Antibody variants against a 12.4 kDa protein of phage T4

The target is the uncharacterized 12.4 kDa protein of the nrdA-td intergenic region of Enterobacteria phage T4: MTNYSSVGRLCRVVNKYKSDFDVNIHRGTFWGNYVGKDAGSREAAIELFKKDFIRRIKSGEITKAHLEPLRGMRLGCTCKPKPCHGDIIAHIVNRLFKDDFQVEDLCN

The starting binder is an antibody Fv: VH: QVQLQQSGPRLVRPSQTLSLTCAISGDSITNRNYSWSWIRQSPSRGLEWLGRTQYIREFKNDYAVSVKSRITVNPDTSRNQFTLQLNSVTPEDTALYYCARLDEKKLAFDIWGQGTLVTVSS VL: QSALTQPASVSGSPGQSITISCTGTSSVLVDIDGLSWYQQHPDKAPKVLLYELSKRASGVSSRFSGSKSGNTASLTISGLQAEDQADYHCSSVGELYIRVFGGGTKLTVL

Here is the predicted structure of the unmutated complex.
Amino acid sequence: MTNYSSVGRLCRVVNKYKSDFDVNIHRGTFWGNYVGKDAGSREAAIELFKKDFIRRIKSGEITKAHLEPLRGMRLGCTCKPKPCHGDIIAHIVNRLFKDDFQVEDLCN
Amino acid sequence: QVQLQQSGPRLVRPSQTLSLTCAISGDSITNRNYSWSWIRQSPSRGLEWLGRTQYIREFKNDYAVSVKSRITVNPDTSRNQFTLQLNSVTPEDTALYYCARLDEKKLAFDIWGQGTLVTVSS
Amino acid sequence: QSALTQPASVSGSPGQSITISCTGTSSVLVDIDGLSWYQQHPDKAPKVLLYELSKRASGVSSRFSGSKSGNTASLTISGLQAEDQADYHCSSVGELYIRVFGGGTKLTVL
């Protein structure tokens, strides 16, 4: 009920066909991987996304206000258990709000 | 039941601004599971998506390239509605205008307004 | 380029199965796997039939099904009925986060 107790839970990626999820990150959403859709491999697509995502954060196109609601959320994609661009999103969200993460994970 | 109710003038002169309103009942414009779009329909171009507003913790707008220089979508949380403003209209902007809700999980427009036929002419 | 191409019209008789196609100009430009289908009766707003290519929206008859081959999505209506006479539109994401619609297909039931 309190998944927004994001202080105690990490943002992570789930397969939307195999699990409930909170936020869709596919193409068609704000979180989609548009720059990597024609890359030659999954790894290349993720690297292109990472570079573009970091650029968008630094430029202010993506703000903390956009990212904060993802704290503790299950990001839905079709890729898991394979790596996907959502892993980049989740890592950045978890790092940006790391100071709020406490040893006591009371929302277990 | 979620419903979208449209309002606004049906006749607009060339070079003026077309303004339409879409009032939302049964759900909040700040519900993060949805985004709110304007779509128009004409015999020559069929259905044409114009733009959207989406609440994450602040509103973010996205617009079709064809109208990007002339369009604004304005959310209004206090009235639970969003407006379309399309500047500098020409007769090519004559169309049946719809507002629609996109389900952000399914990526489909699941609720549509009733439509407003807007004629742009002298 | 044109983003999604549909035939202008299709016809069929009651009880038949018919198929309406929707072809993306390139898989790079259009996401066929996320494609949705809409039915629009005269003077009415569109109503969603399918999303994510083949999943039926709530309350939609199992007579409506979706599939793909290459960069072409197909809507199939089995057991055609008079009430199926309508316009049908496909839609998906085009370049970036811009949404696109096909030109629409008028289905006539004869």

The site is mostly loops, including K16, F21, N24, G28, F30 and Y34, plus a helical patch at A65, H66 and P69. Antibody residues are marked VH or VL and numbered sequentially along each chain; unmarked residues are the target's. All structures and binding outcomes here are computer predictions, not measurements.

1. VL L29→Y changes a CDR-L1 leucine that grazes R27 and K37. Is predicted binding stronger or weaker? Neither; it is about equal, and the starting design remains the current lead. The tyrosine finds no lasting partner, so its extra bulk probably goes unused.

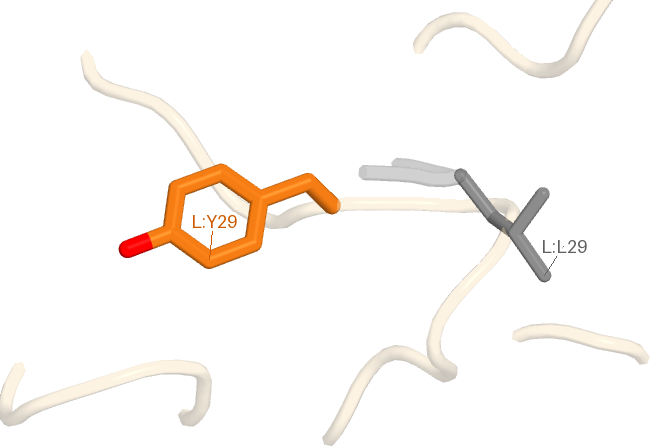
VL L29→Y is shown with the old binder overlaid on the new pose, old side chain gray and new orange, and no target residue (blue in other close-ups) near enough to draw. Only one of the repeated predictions is pictured each time, with dashes for its possible hydrogen bonds; a bond that most other predictions lack is treated as absent in the text.

2. VH K105→Y/L107→H alters CDR-H3, where the lysine lies against F21 and D22 and hydrogen-bonds to the F21 backbone and N24, while the leucine rests on G28. Which way does predicted affinity move? Sharply downward. No reliable pose emerges. Rings may fit these loops poorly, but neither mutation is tested alone.

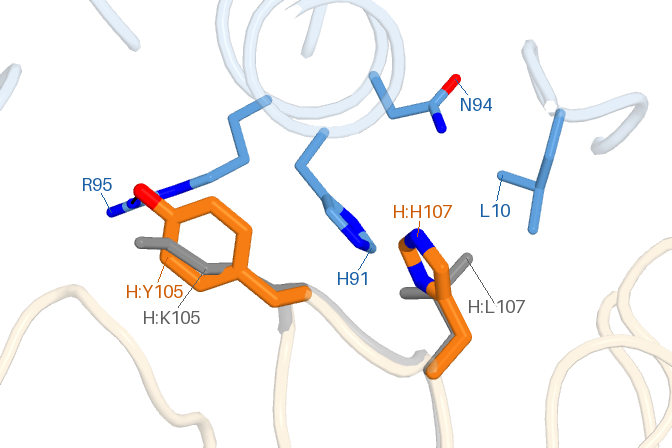
VH K105→Y/L107→H appears with target L10, H91, N94 and R95, the old binder overlaid on the new pose.

3. VL Y97→W enlarges a CDR-L3 ring that leans on Y34. Should we expect a boost in binding? No, expect little change, and the mutation is not kept. Tryptophan spreads across G28, T29, F30 and Y34, hydrogen-bonding to Y34 and the T29 backbone. Losses elsewhere may offset this: VH R57 gives up its salt bridge to E68, and VH E58 its hydrogen bond to H66.

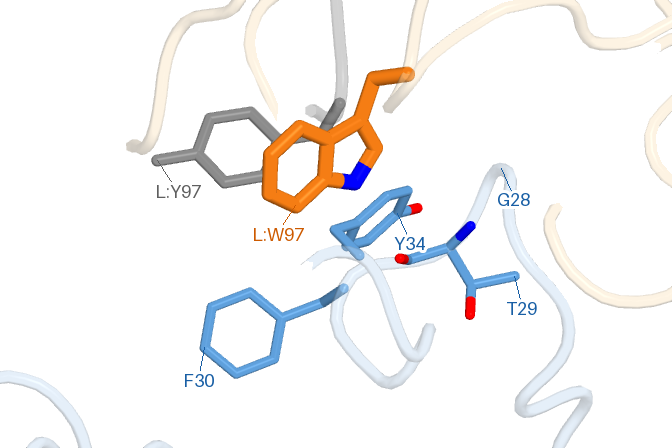
VL Y97→W is shown with target G28, T29, F30 and Y34.

4. VL V28→N replaces a CDR-L1 valine that has no stable contact. Is modelled binding stronger or weaker? About equal, so the valine stays. Asparagine meets D38 and makes a backbone hydrogen bond to K37, but such peripheral polar contacts may merely replace contacts with water.

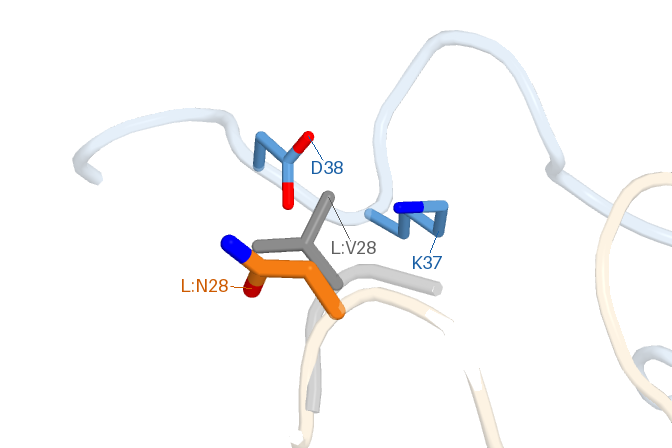
VL V28→N is shown with target K37 and D38.

5. VH I56→W/K105→I comes with VL L29→Y. The CDR-H2 isoleucine sits against F30 and H66, the lysine holds F21, D22 and N24, and the leucine brushes R27 and K37. Where does predicted affinity go? Far down, with no dependable pose. The VL mutation is neutral alone in round 1, which casts suspicion on the VH pair.

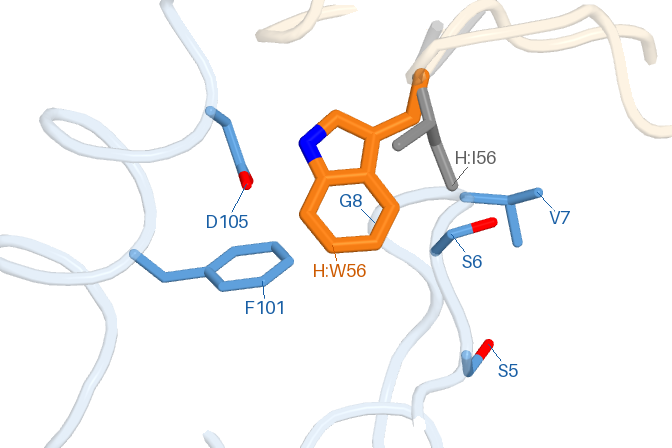
VH I56→W appears with target S5 to G8, F101 and D105, the old binder overlaid on the new pose.

6. VH I56→T/E58→F replaces the isoleucine touching F30 and H66 and a glutamate that hydrogen-bonds to H66. Is a boost in binding likely? No, expect a steep decline. The pose is uncertain, though a smaller nonpolar surface and the loss of a hydrogen-bond acceptor could both contribute.

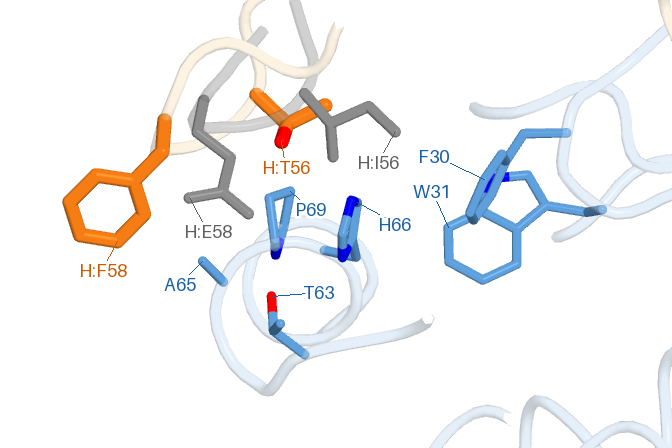
VH I56→T/E58→F is shown with target F30, W31, T63, A65, H66 and P69.

7. VL V28→D puts a charge in place of the unengaged valine. Does predicted binding come out stronger or weaker? Neither, and the current lead stands. The aspartate bonds to R27 through its backbone without forming a salt bridge, while some VH contacts with F30, H66 and D22 lapse. Gains and losses may cancel.

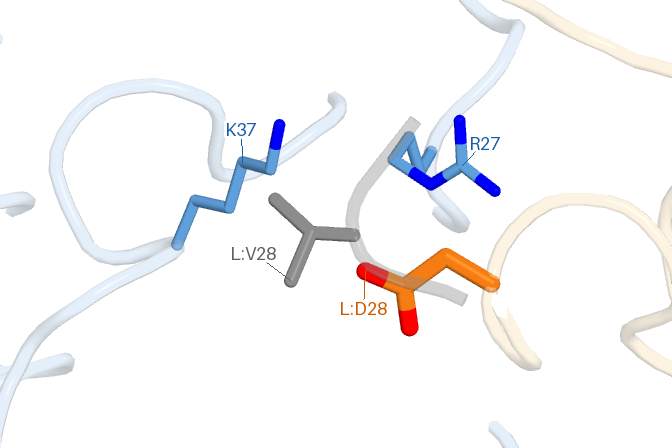
VL V28→D appears with target R27 and K37, the old binder overlaid on the new pose.

8. VH I56→Y and VL D31→W replace the isoleucine on F30 and H66 and a CDR-L1 aspartate that skims R27. In which direction does predicted affinity shift? Steeply downward, without a trustworthy pose. Every variant changing VH I56 so far fares badly, suggesting a snug fit there, although each carries other mutations.

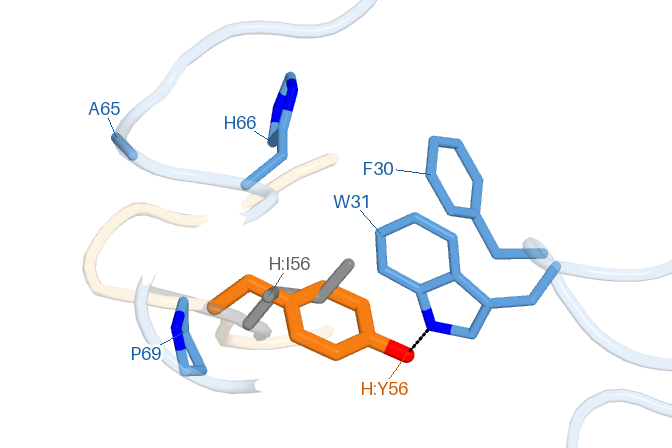
VH I56→Y is shown with target F30, W31, A65, H66 and P69.

9. VH E58→L changes only the glutamate that touches and hydrogen-bonds to H66. Should this improve binding? No, a decline is predicted. Leucine keeps no regular contact, VH R32 and VH R57 leave P69, and VH L107 leaves G28. The target histidine seems to prefer a polar partner, consistent with round 6.

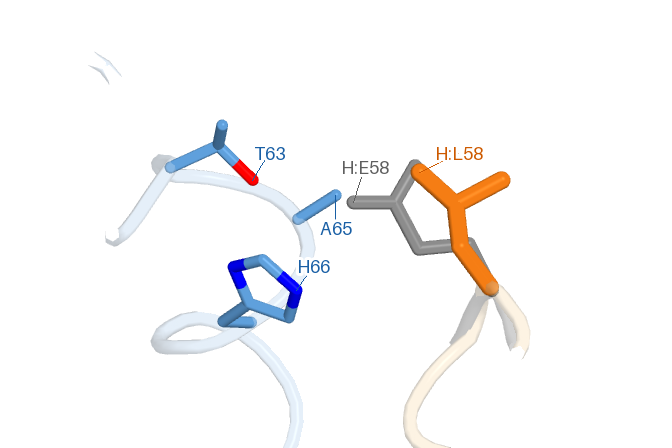
VH E58→L is shown with target T63, A65 and H66.

10. VH K60→L joins VL V28→D/G94→L. The CDR-H2 lysine lies on F30, the valine has no firm contact, and the CDR-L3 glycine just reaches R27. Is computed binding stronger or weaker? Much weaker, and the pose is unresolved. Since VL V28→D is neutral alone, one or both leucines are the likelier cause.

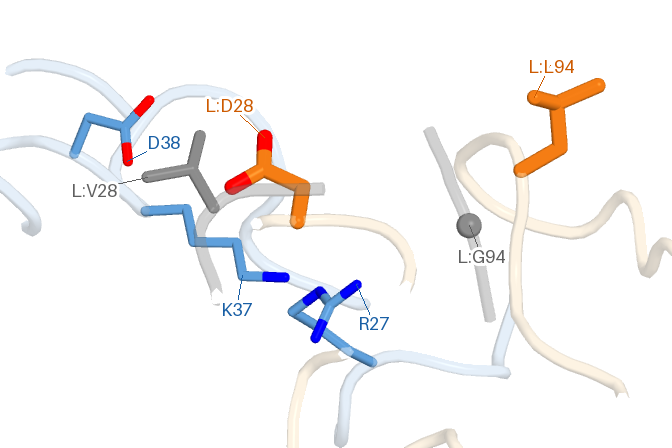
VL V28→D/G94→L is shown with target R27, K37 and D38.

11. VH K60→V/L107→N and VL V93→Y change the lysine on F30 and two aliphatic residues covering G28. Which way is affinity predicted to go? Far downward. No convincing pose is available to explain it. Glycine leaves its backbone open to close packing, which a polar or bulky partner might spoil, but the shorter side chain near F30 could also matter.

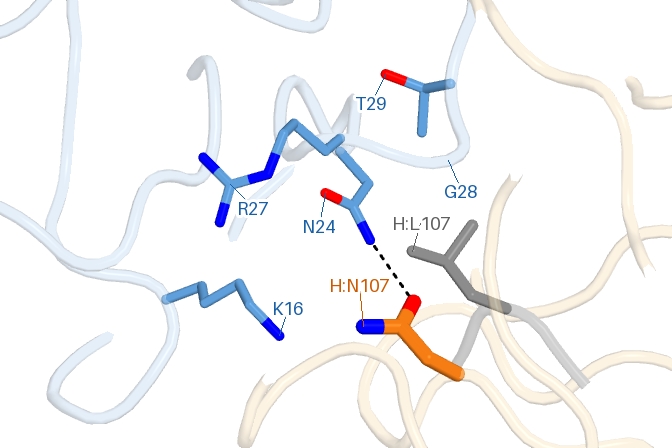
VH L107→N is shown with target K16, N24, R27, G28 and T29.

12. VL V28→D/L29→G/L96→E replaces the free valine, the leucine grazing R27 and K37, and a CDR-L3 leucine resting on Y34. Can we expect tighter binding? No, expect a decline. With the pose in doubt, contacts offer no explanation; a looser CDR-L1 or an acid beside Y34 might contribute.

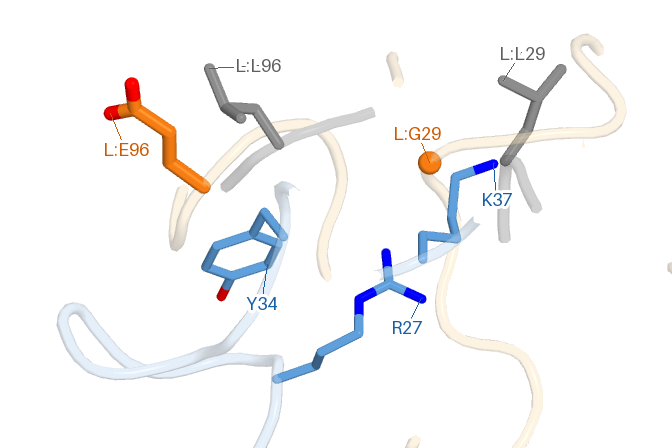
VL L29→G/L96→E is shown with target R27, Y34 and K37.

13. VL I32→D/D33→G/L96→K changes two CDR-L1 residues without stable contacts and the leucine on Y34. Is predicted binding stronger or weaker? Stronger, and this becomes the current lead. The new residues make only glancing contacts: aspartate with Y17, glycine with Y17 and H26, lysine with G28 and Y34. VH L107 gains H26, and the VL G94 backbone bonds to R27. The loops may settle better, but that bond also appears in neutral rounds, and no single mutation can take credit.

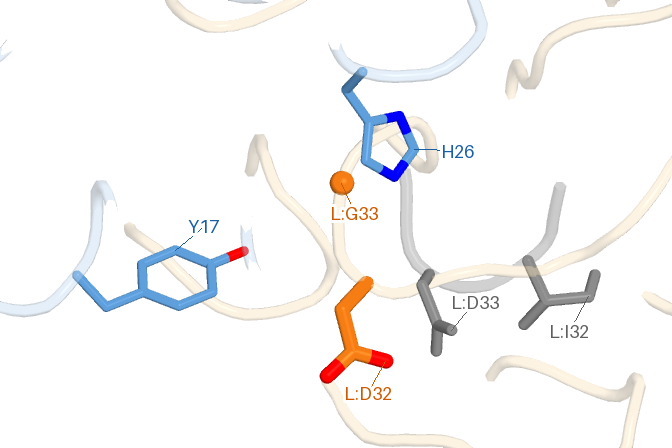
VL I32→D/D33→G appears with target Y17 and H26, the old binder overlaid on the new pose.

14. VL G34→T/K55→R replaces a CDR-L1 glycine brushing H26 and a CDR-L2 lysine lying against Y17. Where does predicted affinity move? Upward, and both mutations join the current lead. Threonine contacts R27 and arginine keeps Y17, while VH K105 regains D22 and VH L107 loses H26. Either added packing or arginine's flat guanidinium group near an aromatic ring could help.

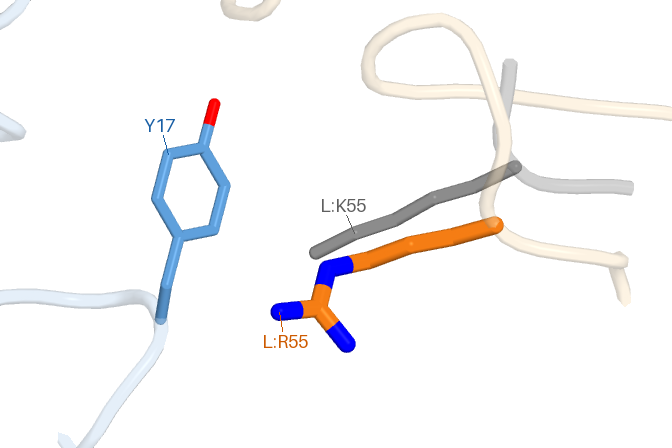
VL K55→R is shown with target Y17.

15. VH R57→A shortens a CDR-H2 arginine that now rests on A65 and H66. Should we expect a boost in binding? Yes, a large one is predicted, and the alanine is carried forward. It touches the same residues, so contacts alone do not explain the gain. A methyl group may fit against the helix at less cost than a long, flexible, charged chain.

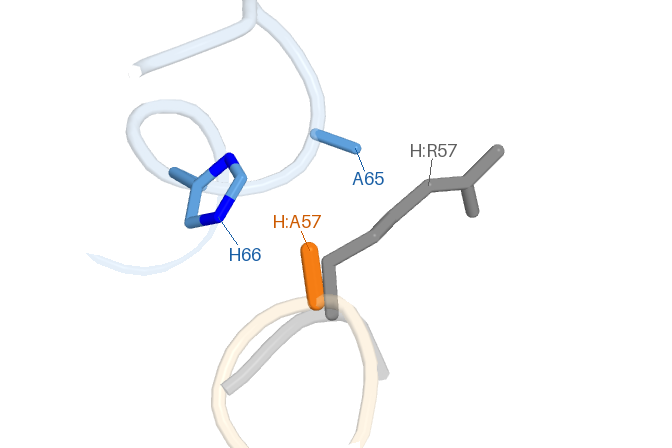
VH R57→A is shown with target A65 and H66.

16. VH R32→N and VL K96→Y replace the CDR-H1 arginine on P69 and the lysine now lying on Y34. Which way does predicted affinity shift? Downward, so neither is kept. Asparagine scarcely reaches P69, while tyrosine retains Y34. Reduced packing on the proline may outweigh new CDR-L1 contacts with Y17, though the two mutations are not separated.

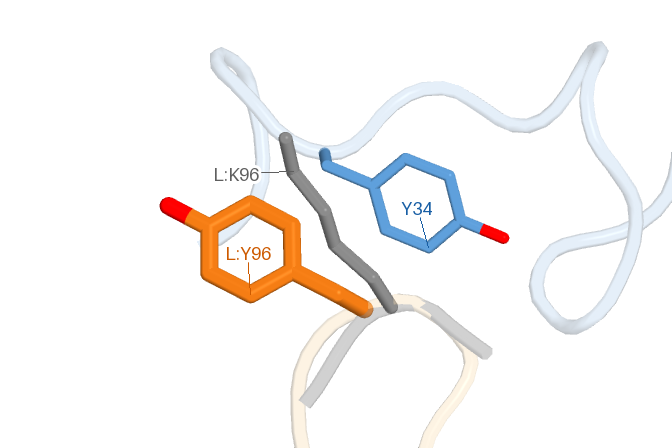
VL K96→Y is shown with target Y34.

The best design comes from round 15, combines VH R57→A with VL I32→D/D33→G/G34→T/K55→R/L96→K, and is predicted to bind far better than the start: VH: QVQLQQSGPRLVRPSQTLSLTCAISGDSITNRNYSWSWIRQSPSRGLEWLGRTQYIAEFKNDYAVSVKSRITVNPDTSRNQFTLQLNSVTPEDTALYYCARLDEKKLAFDIWGQGTLVTVSS VL: QSALTQPASVSGSPGQSITISCTGTSSVLVDDGTLSWYQQHPDKAPKVLLYELSRRASGVSSRFSGSKSGNTASLTISGLQAEDQADYHCSSVGEKYIRVFGGGTKLTVL

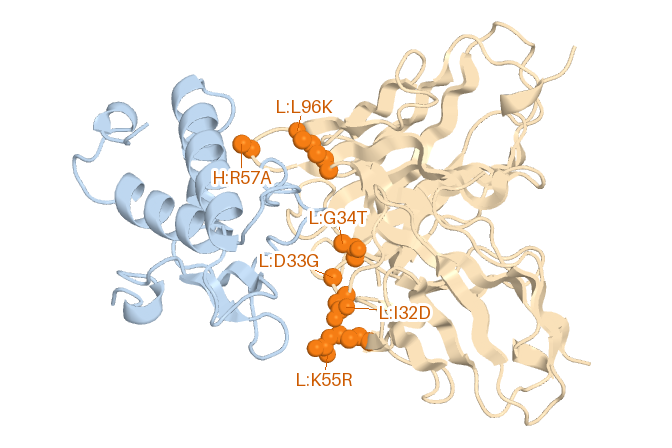
The final complex shows the target in pale blue and the binder in pale orange, with side chains that differ from the start as orange spheres.

At the helical patch and neighboring F30, the predictions favor a small side chain at VH A57 and a hydrogen-bonding partner for H66 at VH E58, both supported by single mutations. Combined mutations suggest keeping branched, nonpolar VH I56 against F30 and H66, and the long chains of VH K60 on F30 and VH R32 on P69.

Along the loops, the confidently modelled final interface has VH K105 hydrogen-bonding to F21 and N24, aliphatic VH L107 and VL V93 over G28, and aromatic VL Y97 across T29, F30 and Y34, with VL K96 also on Y34. Acidic VL D31 and VL E52 pair with R27 and K16, respectively.

The predictions favor the VL mutations of rounds 13 and 14 as sets, and are indifferent to the single swaps at VL V28 and VL L29. They argue against a hydrophobic replacement for VH E58, and against combinations that disturb VH I56, VH K60, VH K105 or VH L107.